# Design review: a minibinder for a MarR family regulator

The binder covers a largely helical surface on a DNA-binding MarR family transcriptional regulator from Microbacteriaceae. Leucine, methionine, isoleucine and alanine side chains form a nonpolar patch there, bordered by charged and polar residues. The binder has 65 residues and meets this surface with its second and third helices and the loop between them. All structures and binding effects here are model predictions, and experiments might show something different.

Target sequence: MDTVGSLPAAAAPPDGAPAGAPPVRDATQLLRQLLEVSDLFEERLRGHLTVNQTDLDAMGHLLASGPLGPSDLARRLHISTASATTLVDRLVGLGHVTREPHPTDRRGVLVVPTASSRERAMAMLAPMIADVDAVLDDFTPGEQQTITEYLSRVVGVYRSHVTGAAPDPAGARR

Starting binder: DLEEKYKEIAKKFSKDEKKKEIFREYFIVISYFANRLGKNDEEREELYEEMVDQLDELYEELKKQ

Computed backbone of the complex, before any changes:
């Protein structure tokens, strides 16, 4: 990797020599910082849209999957149908969704995202994601492949640890 | 499969830069939500399949403009 655009210049340790060297490499620490900043960005997005986390998740399902009935939303969000009704009322009042007649069930309704809500979400999300992606432009195709491989493996590690997060119910180990 | 569907539709807008950019932004945003909402591989796969249909719906909407 001595040629052009090389990344392997020796990485400096964190600024200063802390008492006891950190047990993990800079890339691992930066991943933690990225996750923290990503959470802050989502907090700003929720504030901009005047929604809570469950509201944002509902909007995400509607944008990704298209119009959904309130019962289907409740199932996807893992909330009661009563809570989904309250959530939909809130989203209607905020101008994020409308209720529309179900095309084949005359008593049913579909929750449909408004064009304004879609545009507001896109206006904040699309530039940030595009700016992040454009950082890769400073890297060669081979370097981009290496970054992709690293991130893919890290995602896999995180997912493998999610399955072990909850303790076993009493008696399951007997 | 989802990425191939996106590329197929994006080519249909190759001479209309405004619609092409709107379509790209939409794909970026729905991918962001799908990747965050799927709690396991099965749910993510189902969301991706639904997104394929949503790309077709957006194409039809933009084509009429």
């Amino acid at each position: 990797m001595d040629t052009v655009g090389s990344l392997p210049a020796a990485a400096a340790p964190p600024d200063g020599a802390p008492a006891g060297a950190p047990p993990v490499r800079d890339a691992t620490q930066l991943l933690r910082q990225l996750l923290e900043v990503s959470d802050l960005f989502e907090e700003r997005l929720r504030g901009h849209l005047t929604v809570n986390q469950t509201d944002l998740d509902a909007m995400g399902h509607l944008l990704a999957s298209g119009p959904l009935g309130p019962s289907d939303l409740a199932r996807r969000l893992h909330i009661s149908t009563a809570s989904a009704t309250t959530l939909v009322d809130r989203l209607v009042g905020l101008g994020h969704v409308t209720r529309e007649p179900h095309p084949t069930d005359r008593r049913g309704v579909l929750v449909v995202p408004t064009a304004s809500s879609r545009e507001r979400a896109m206006a904040m999300l699309a530039p940030m994601i595009a700016d992040v992606d454009a950082v890769l432009d400073d890297f060669t195709p081979g370097e981009q492949q290496t970054i992709t491989e690293y991130l893919s493996r890290v995602v896999g590690v995180y997912r493998s640890h999610v399955t072990g997060a909850a303790p076993d119910p009493a008696g399951a180990r007997r | 499969d989802l990425e191939e569907k996106y590329k197929e539709i994006a080519k249909k807008f190759s001479k209309d830069e405004k619609k092409k950019e709107i379509f790209r932004e939409y794909f970026i945003v729905i991918s962001y939500f799908a990747n965050r909402l799927g709690k396991n591989d099965e749910e993510r796969e189902e969301l991706y399949e639904e997104m394929v249909d949503q790309l077709d719906e957006l194409y039809e909407e933009l084509k009429k403009q």

Every swap is in the binder, and each candidate is built on and compared with the best design so far.

## 1. Positions 24 and 37

Swapping arginine 24 to lysine and leucine 37 to methionine is predicted to diminish binding. Met37 still rests on target Gly60 and His61 but loses leucine's contact with Asp57, while position 24 gives up a marginal touch on target Ala130. Binder Glu61 also loses its salt bridge to target Arg118. Neither swap can be blamed alone.

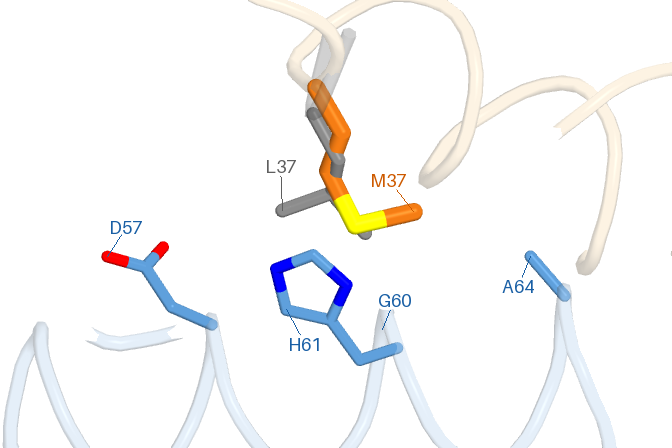
Leucine 37 to methionine, with the old side chain gray, the new one orange and target Asp57, Gly60, His61 and Ala64 blue. The close-ups each come from a single predicted structure, whose polar contacts are dashed; only those that persist from model to model count as bonds in the text.

## 2. Positions 33, 37, 39 and 50

Computed binding goes down sharply with phenylalanine 33 to glutamine, leucine 37 to asparagine, lysine 39 to leucine and glutamate 50 to tryptophan. Phe33 spans target Leu56, Gly60, Leu63 and Leu125, whereas Gln33 reaches only Leu63. Asn37 abandons leucine's packing, Trp50 cannot keep the salt bridge to target Arg76, and the binder shifts. Putting polar amides in place of nonpolar side chains probably contributes.

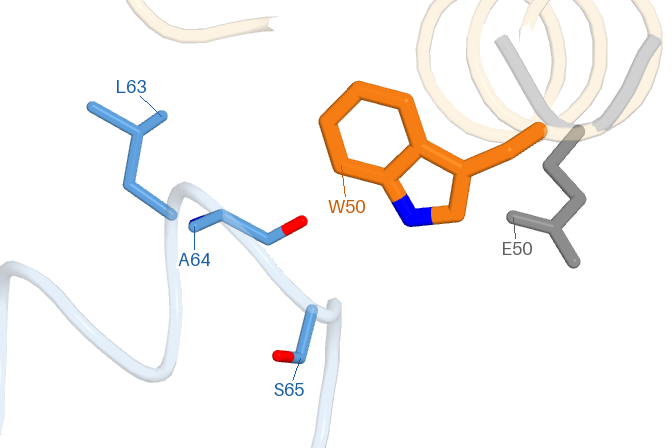
Glutamate 50 to tryptophan near target Leu63, Ala64 and Ser65, with the old binder laid onto the new pose.

## 3. Positions 29 and 36

Changing valine 29 to glutamine and arginine 36 to lysine is predicted to be highly damaging. Gln29 loses valine's contact with target Leu125 and hydrogen-bonds to the Arg118 backbone. Lys36 retains the salt bridge to target Glu42 without arginine's packing. The binder moves, and its Tyr26 loses a hydrogen bond to the target backbone. A longer, polar residue may fit poorly in valine's nonpolar site.

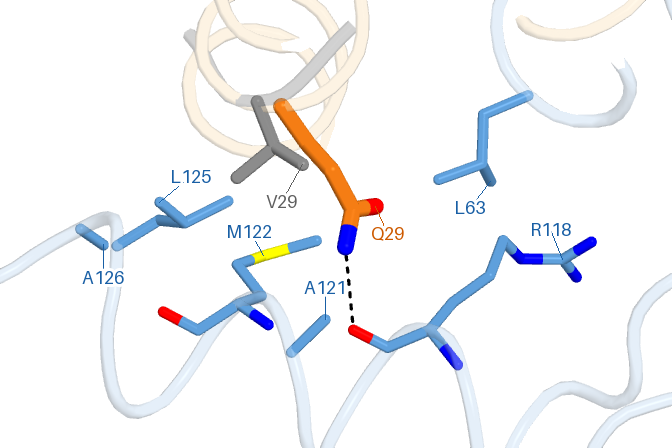
Valine 29 to glutamine among target Leu63, Arg118, Met122 and Leu125.

## 4. Positions 22, 32, 37 and 44

With isoleucine 22 to aspartate, tyrosine 32 to arginine, leucine 37 to asparagine and arginine 44 to glutamine, the modelled interaction gets much weaker. This candidate cannot be placed reliably, so its contacts are unknown. Plausible costs include removing Tyr32 from target Leu125 and Ile129, and Leu37 from target Gly60 and His61.

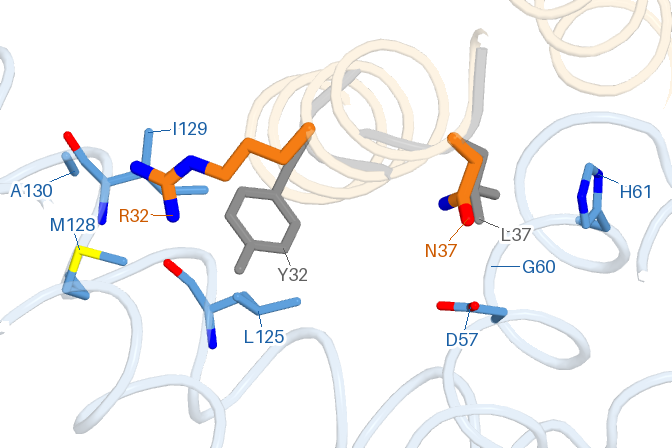
Tyrosine 32 to arginine and leucine 37 to asparagine, laid onto the earlier pose near target Asp57, His61, Leu125 and Ile129.

## 5. Positions 24 and 32

Predicted affinity decreases steeply with arginine 24 to lysine and tyrosine 32 to leucine. Tyr32 hydrogen-bonds to target Glu42 and lies against Glu42, Leu125 and Ile129; leucine keeps only Ile129. Because position 24 hardly engages the target, the likelier cause is losing tyrosine, whose ring and hydroxyl suit a boundary between nonpolar and acidic surface.

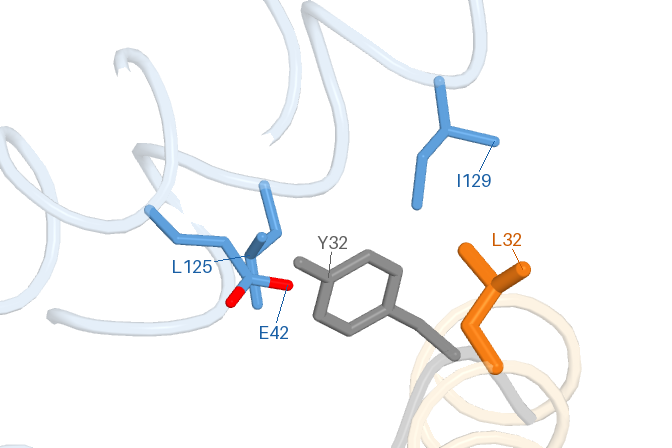
Tyrosine 32 to leucine beside target Glu42, Leu125 and Ile129.

## 6. Position 50

The single swap of glutamate 50 to aspartate is predicted to boost binding. Both acids hydrogen-bond to target Ser65 and pair with Arg76. Nearby, binder Glu43 gains a hydrogen bond to target His78, and binder Glu46 gains a salt bridge to target Arg75, though it also approaches the like-charged Asp72. The shorter side chain may let the third helix settle more favorably. Asp50 is carried forward.

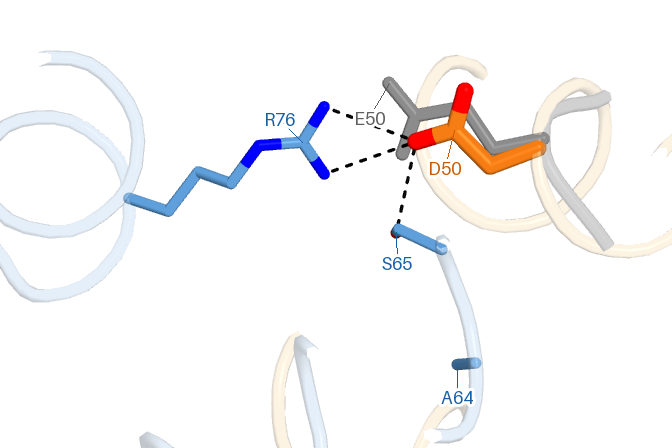
Glutamate 50 to aspartate with target Ala64, Ser65 and Arg76.

## 7. Positions 16 and 61

Computed binding goes down with aspartate 16 to serine and glutamate 61 to lysine. Position 16 has no lasting target contact in either form. Lys61 loses glutamate's faint contact with target Arg118, and binder Ile30 leaves target Leu63. A positive charge near arginine may be unfavorable, although this candidate does not isolate it.

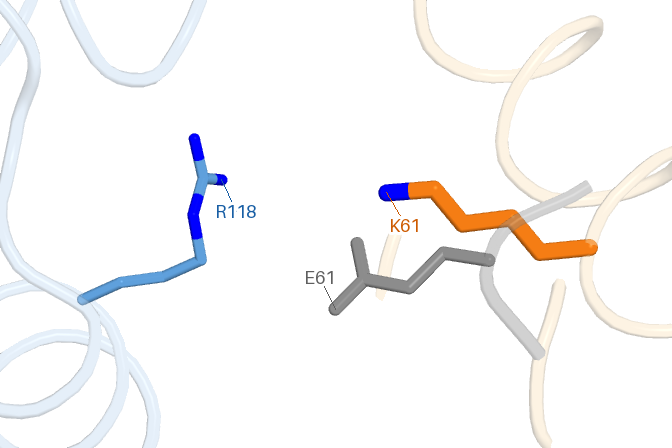
Glutamate 61 to lysine near target Arg118.

## 8. Positions 41, 43, 46 and 50

Together, aspartate 41 to leucine, glutamate 43 to leucine, glutamate 46 to aspartate and aspartate 50 to tryptophan are predicted to diminish binding greatly. Hydrogen bonds to target Ser65 and His78 disappear, as do salt bridges to Arg75 and Arg76. The binder repositions, with Trp50 against target Leu63, Gly66 and Pro67. The new contacts apparently cannot replace the third helix's polar network.

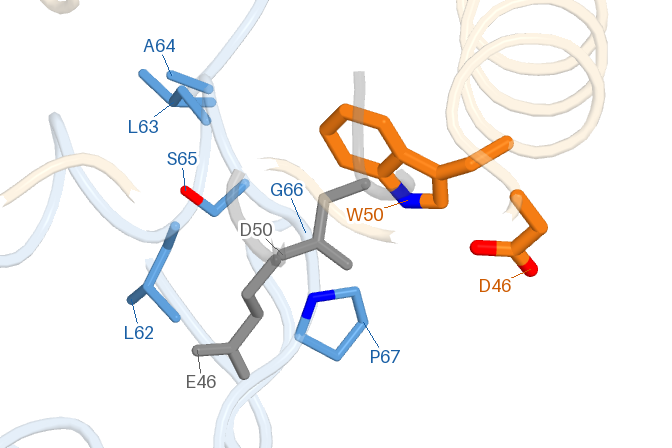
Aspartate 50 to tryptophan and glutamate 46 to aspartate, with target Leu63, Gly66 and Pro67 and the old binder laid onto the new pose.

## 9. Positions 22 and 25

The modelled interaction gets stronger with isoleucine 22 to tyrosine and glutamate 25 to aspartate. Where Ile22 has no stable contact, Tyr22 lies against target Glu119 and Met122 and hydrogen-bonds to Arg118 and Glu119. Asp25 preserves the contact with target Ala126. Tyrosine's added reach is the more visible explanation, but the swaps are not separated. Both are carried forward.

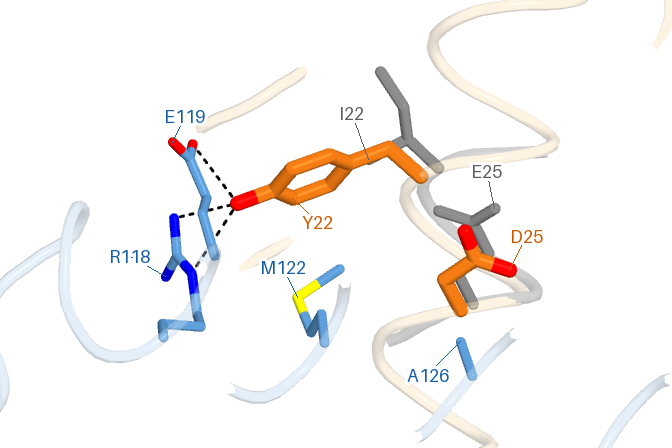
Isoleucine 22 to tyrosine and glutamate 25 to aspartate beside target Arg118, Glu119, Met122 and Ala126.

## 10. Positions 30 and 57

Swapping isoleucine 30 to methionine and glutamate 57 to tyrosine is predicted to be tolerated, without gain. Met30 keeps target Ala64 but releases Leu63, which binder Tyr26 now leans on, perhaps compensating. Position 57 stays out of contact. Neither swap is kept.

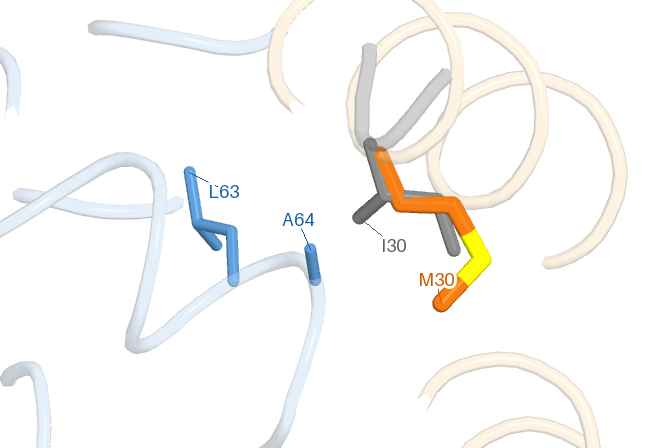
Isoleucine 30 to methionine by target Leu63 and Ala64.

## 11. Positions 35 and 39

Predicted affinity is essentially unchanged by asparagine 35 to methionine and lysine 39 to glutamate. Position 35 finds no steady partner, and loop position 39 rests on target His78 with either charge, suggesting that charge matters little there. The best design so far stands.

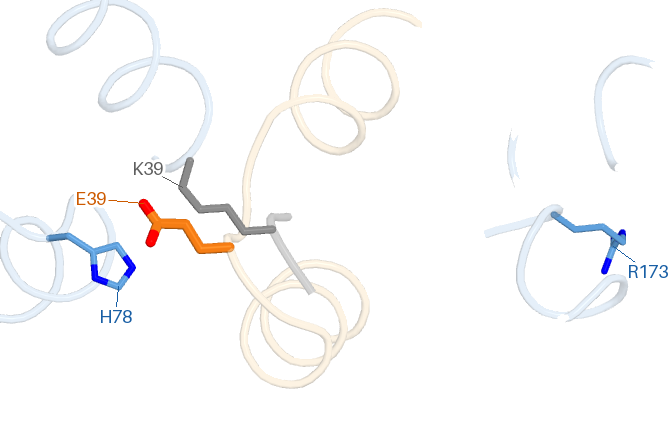
Lysine 39 to glutamate near target His78 and Arg173.

## 12. Positions 26, 28, 30 and 43

The combination of tyrosine 26 to isoleucine, isoleucine 28 to methionine, isoleucine 30 to threonine and glutamate 43 to aspartate is predicted to be very damaging. Ile26 keeps target Met122 but loses Arg118 and the hydrogen bond to the Leu63 backbone. The shorter Asp43 no longer reaches target His78, and binder Lys39 leaves it too. Met28 and Thr30 retain their predecessors' partners, so positions 26 and 43 are the likelier causes.

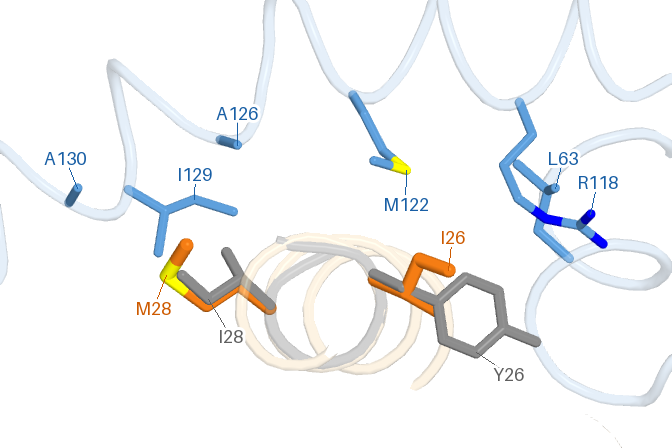
Isoleucine 28 to methionine and tyrosine 26 to isoleucine, with target Leu63, Arg118, Met122 and Ile129.

## 13. Position 35

Computed binding holds level with asparagine 35 to tyrosine. Neither residue makes a persistent target contact, so the ring appears to add nothing, and it is not adopted.

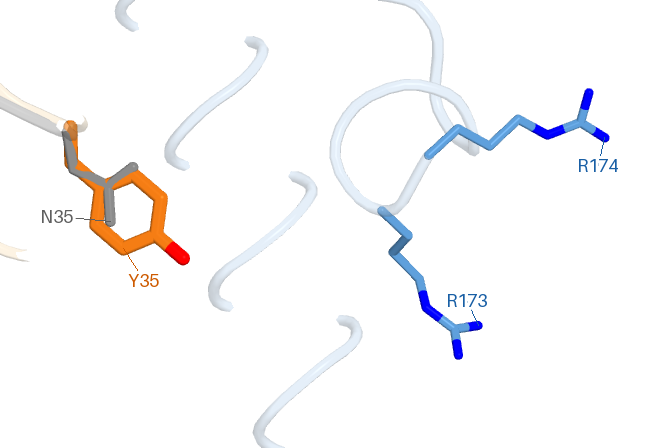
Asparagine 35 to tyrosine with target Arg173 and Arg174.

## 14. Positions 28 and 54

Changing isoleucine 28 to leucine and glutamine 54 to asparagine is predicted to be neutral. Leu28 keeps target Ile129 and trades Ala126 for Ala130. Asn54 leaves target Gly66 and hydrogen-bonds to the backbone of Leu63 and Ala64. Despite those new bonds, the best design so far stays in place.

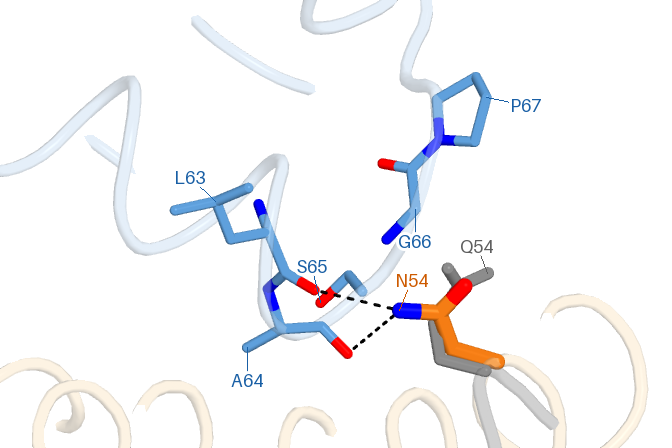
Glutamine 54 to asparagine along target Leu63 through Pro67.

## 15. Position 26

With tyrosine 26 to methionine, the modelled interaction stays about as strong. Met26 holds target Met122 but loses Arg118 and the hydrogen bond to the Leu63 backbone. Binder Gln54 now bonds to that backbone, possibly offsetting the loss. Tyrosine's own bond thus seems dispensable, though the swap is not retained here.

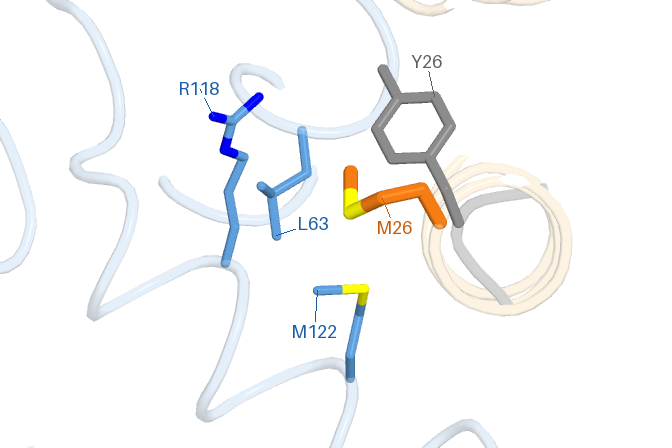
Tyrosine 26 to methionine among target Leu63, Arg118 and Met122.

## 16. Position 45

Swapping glutamate 45 to lysine leaves predicted affinity about the same. This third-helix position engages the target in neither form, which probably explains why it accepts a charge reversal. Glu45 stays.

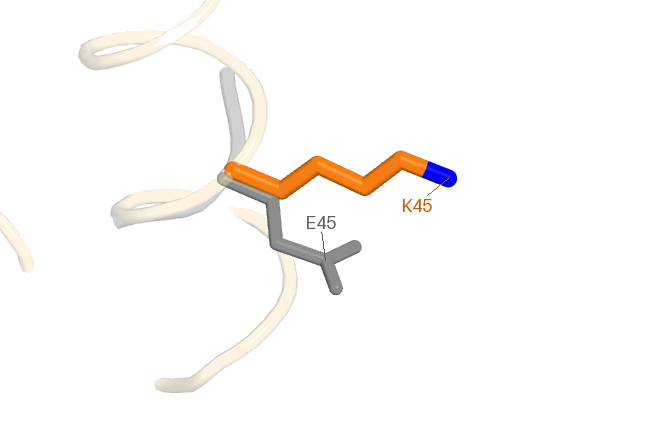
Glutamate 45 to lysine, with no target residue close enough to draw.

## 17. Positions 26, 30, 34 and 54

Combining tyrosine 26 to methionine, isoleucine 30 to methionine, alanine 34 to valine and glutamine 54 to asparagine is predicted to be advantageous. Met26 preserves tyrosine's packing against target Arg118 and Met122, while Asn54 adds hydrogen bonds to the target backbone at Leu63 and Ala64. Met30 sits on target Ala64, which Val34 only grazes, and binder Val29 gains target Leu63 and Ala121.

All but Val34 have appeared in neutral candidates, so the gain may come from that valine or from the swaps repacking together. All four are carried forward.

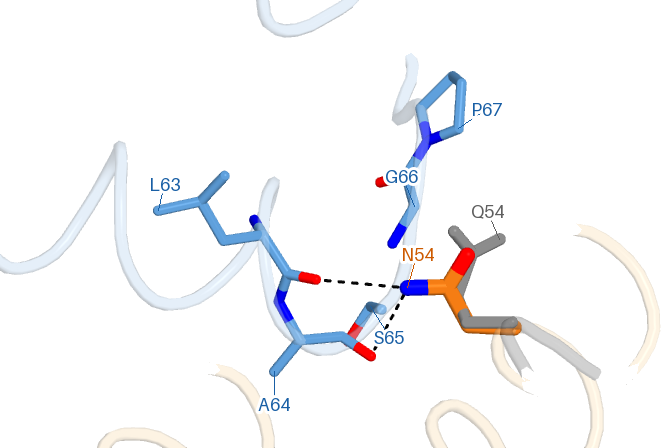
Glutamine 54 to asparagine beside target Leu63, Ala64 and Ser65.

## 18. Positions 22, 26, 36 and 50

Predicted affinity decreases with tyrosine 22 to aspartate, methionine 26 to leucine, arginine 36 to lysine and aspartate 50 to glutamate. Asp22 merely brushes target Met122, where tyrosine packs, and binder Val29 loses target Leu63 and Ala121. The other swapped positions keep their partners. Looser packing and the reversal of candidate 6 may both contribute, and none of these swaps is kept.

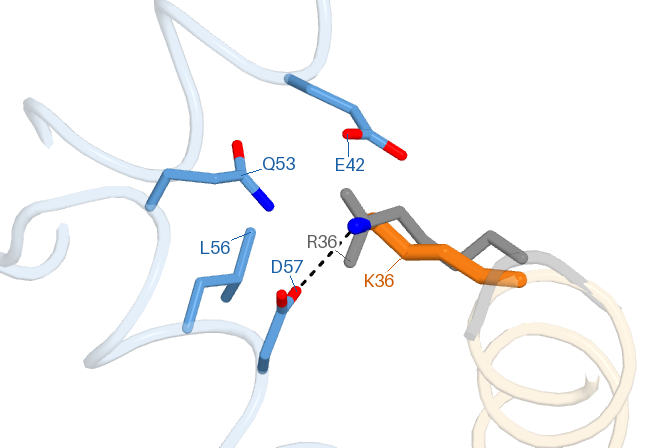
Arginine 36 to lysine near target Glu42, Gln53, Leu56 and Asp57.

## The resulting design

Candidate 17 is the overall best, with much stronger predicted binding than the start and a confidently modelled interface. It carries Tyr22, Asp25, Met26, Met30, Val34, Asp50 and Asn54.

Final binder: DLEEKYKEIAKKFSKDEKKKEYFRDMFIVMSYFVNRLGKNDEEREELYEDMVDNLDELYEELKKQ

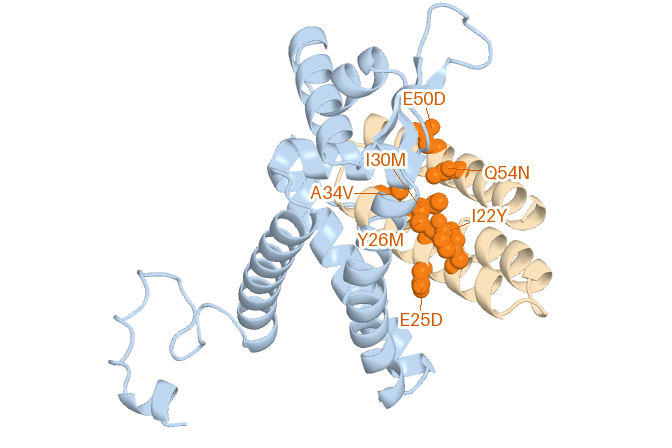
The final complex, with the target pale blue, the binder pale orange and side chains that differ from the start as orange spheres.

## What this target wants

The predictions favor a nonpolar face on the binder's second helix. Ile28, a compact Val29 and aromatic Tyr32 and Phe33 cover the patch around target Leu63, Met122, Leu125 and Ile129, and binder Leu37 extends the cover to target His61. Binder Tyr32 and Arg36 also supply a hydroxyl and a positive charge to target Glu42. Methionine fits binder positions 26 and 30. Binder Tyr22 adds packing on target Met122, although its hydrogen bonds do not persist in the final design.

On the third helix, the predictions favor acids of the right length: aspartate at 50 for target Ser65 and Arg76, glutamate at 46 for target Arg75 and Arg76, and glutamate at 43 for target His78. Binder Asn54 bonds to the target backbone, and Glu61 pairs with target Arg118. Only Asp50 has its predicted benefit shown in isolation.

The predictions disfavor polar replacements at binder positions 29, 33 and 37, loss of Tyr32, tryptophan at 50 and lysine at 36 or 61, though each warning comes from combined swaps. The changes tried at binder positions 35 and 45 make little computed difference.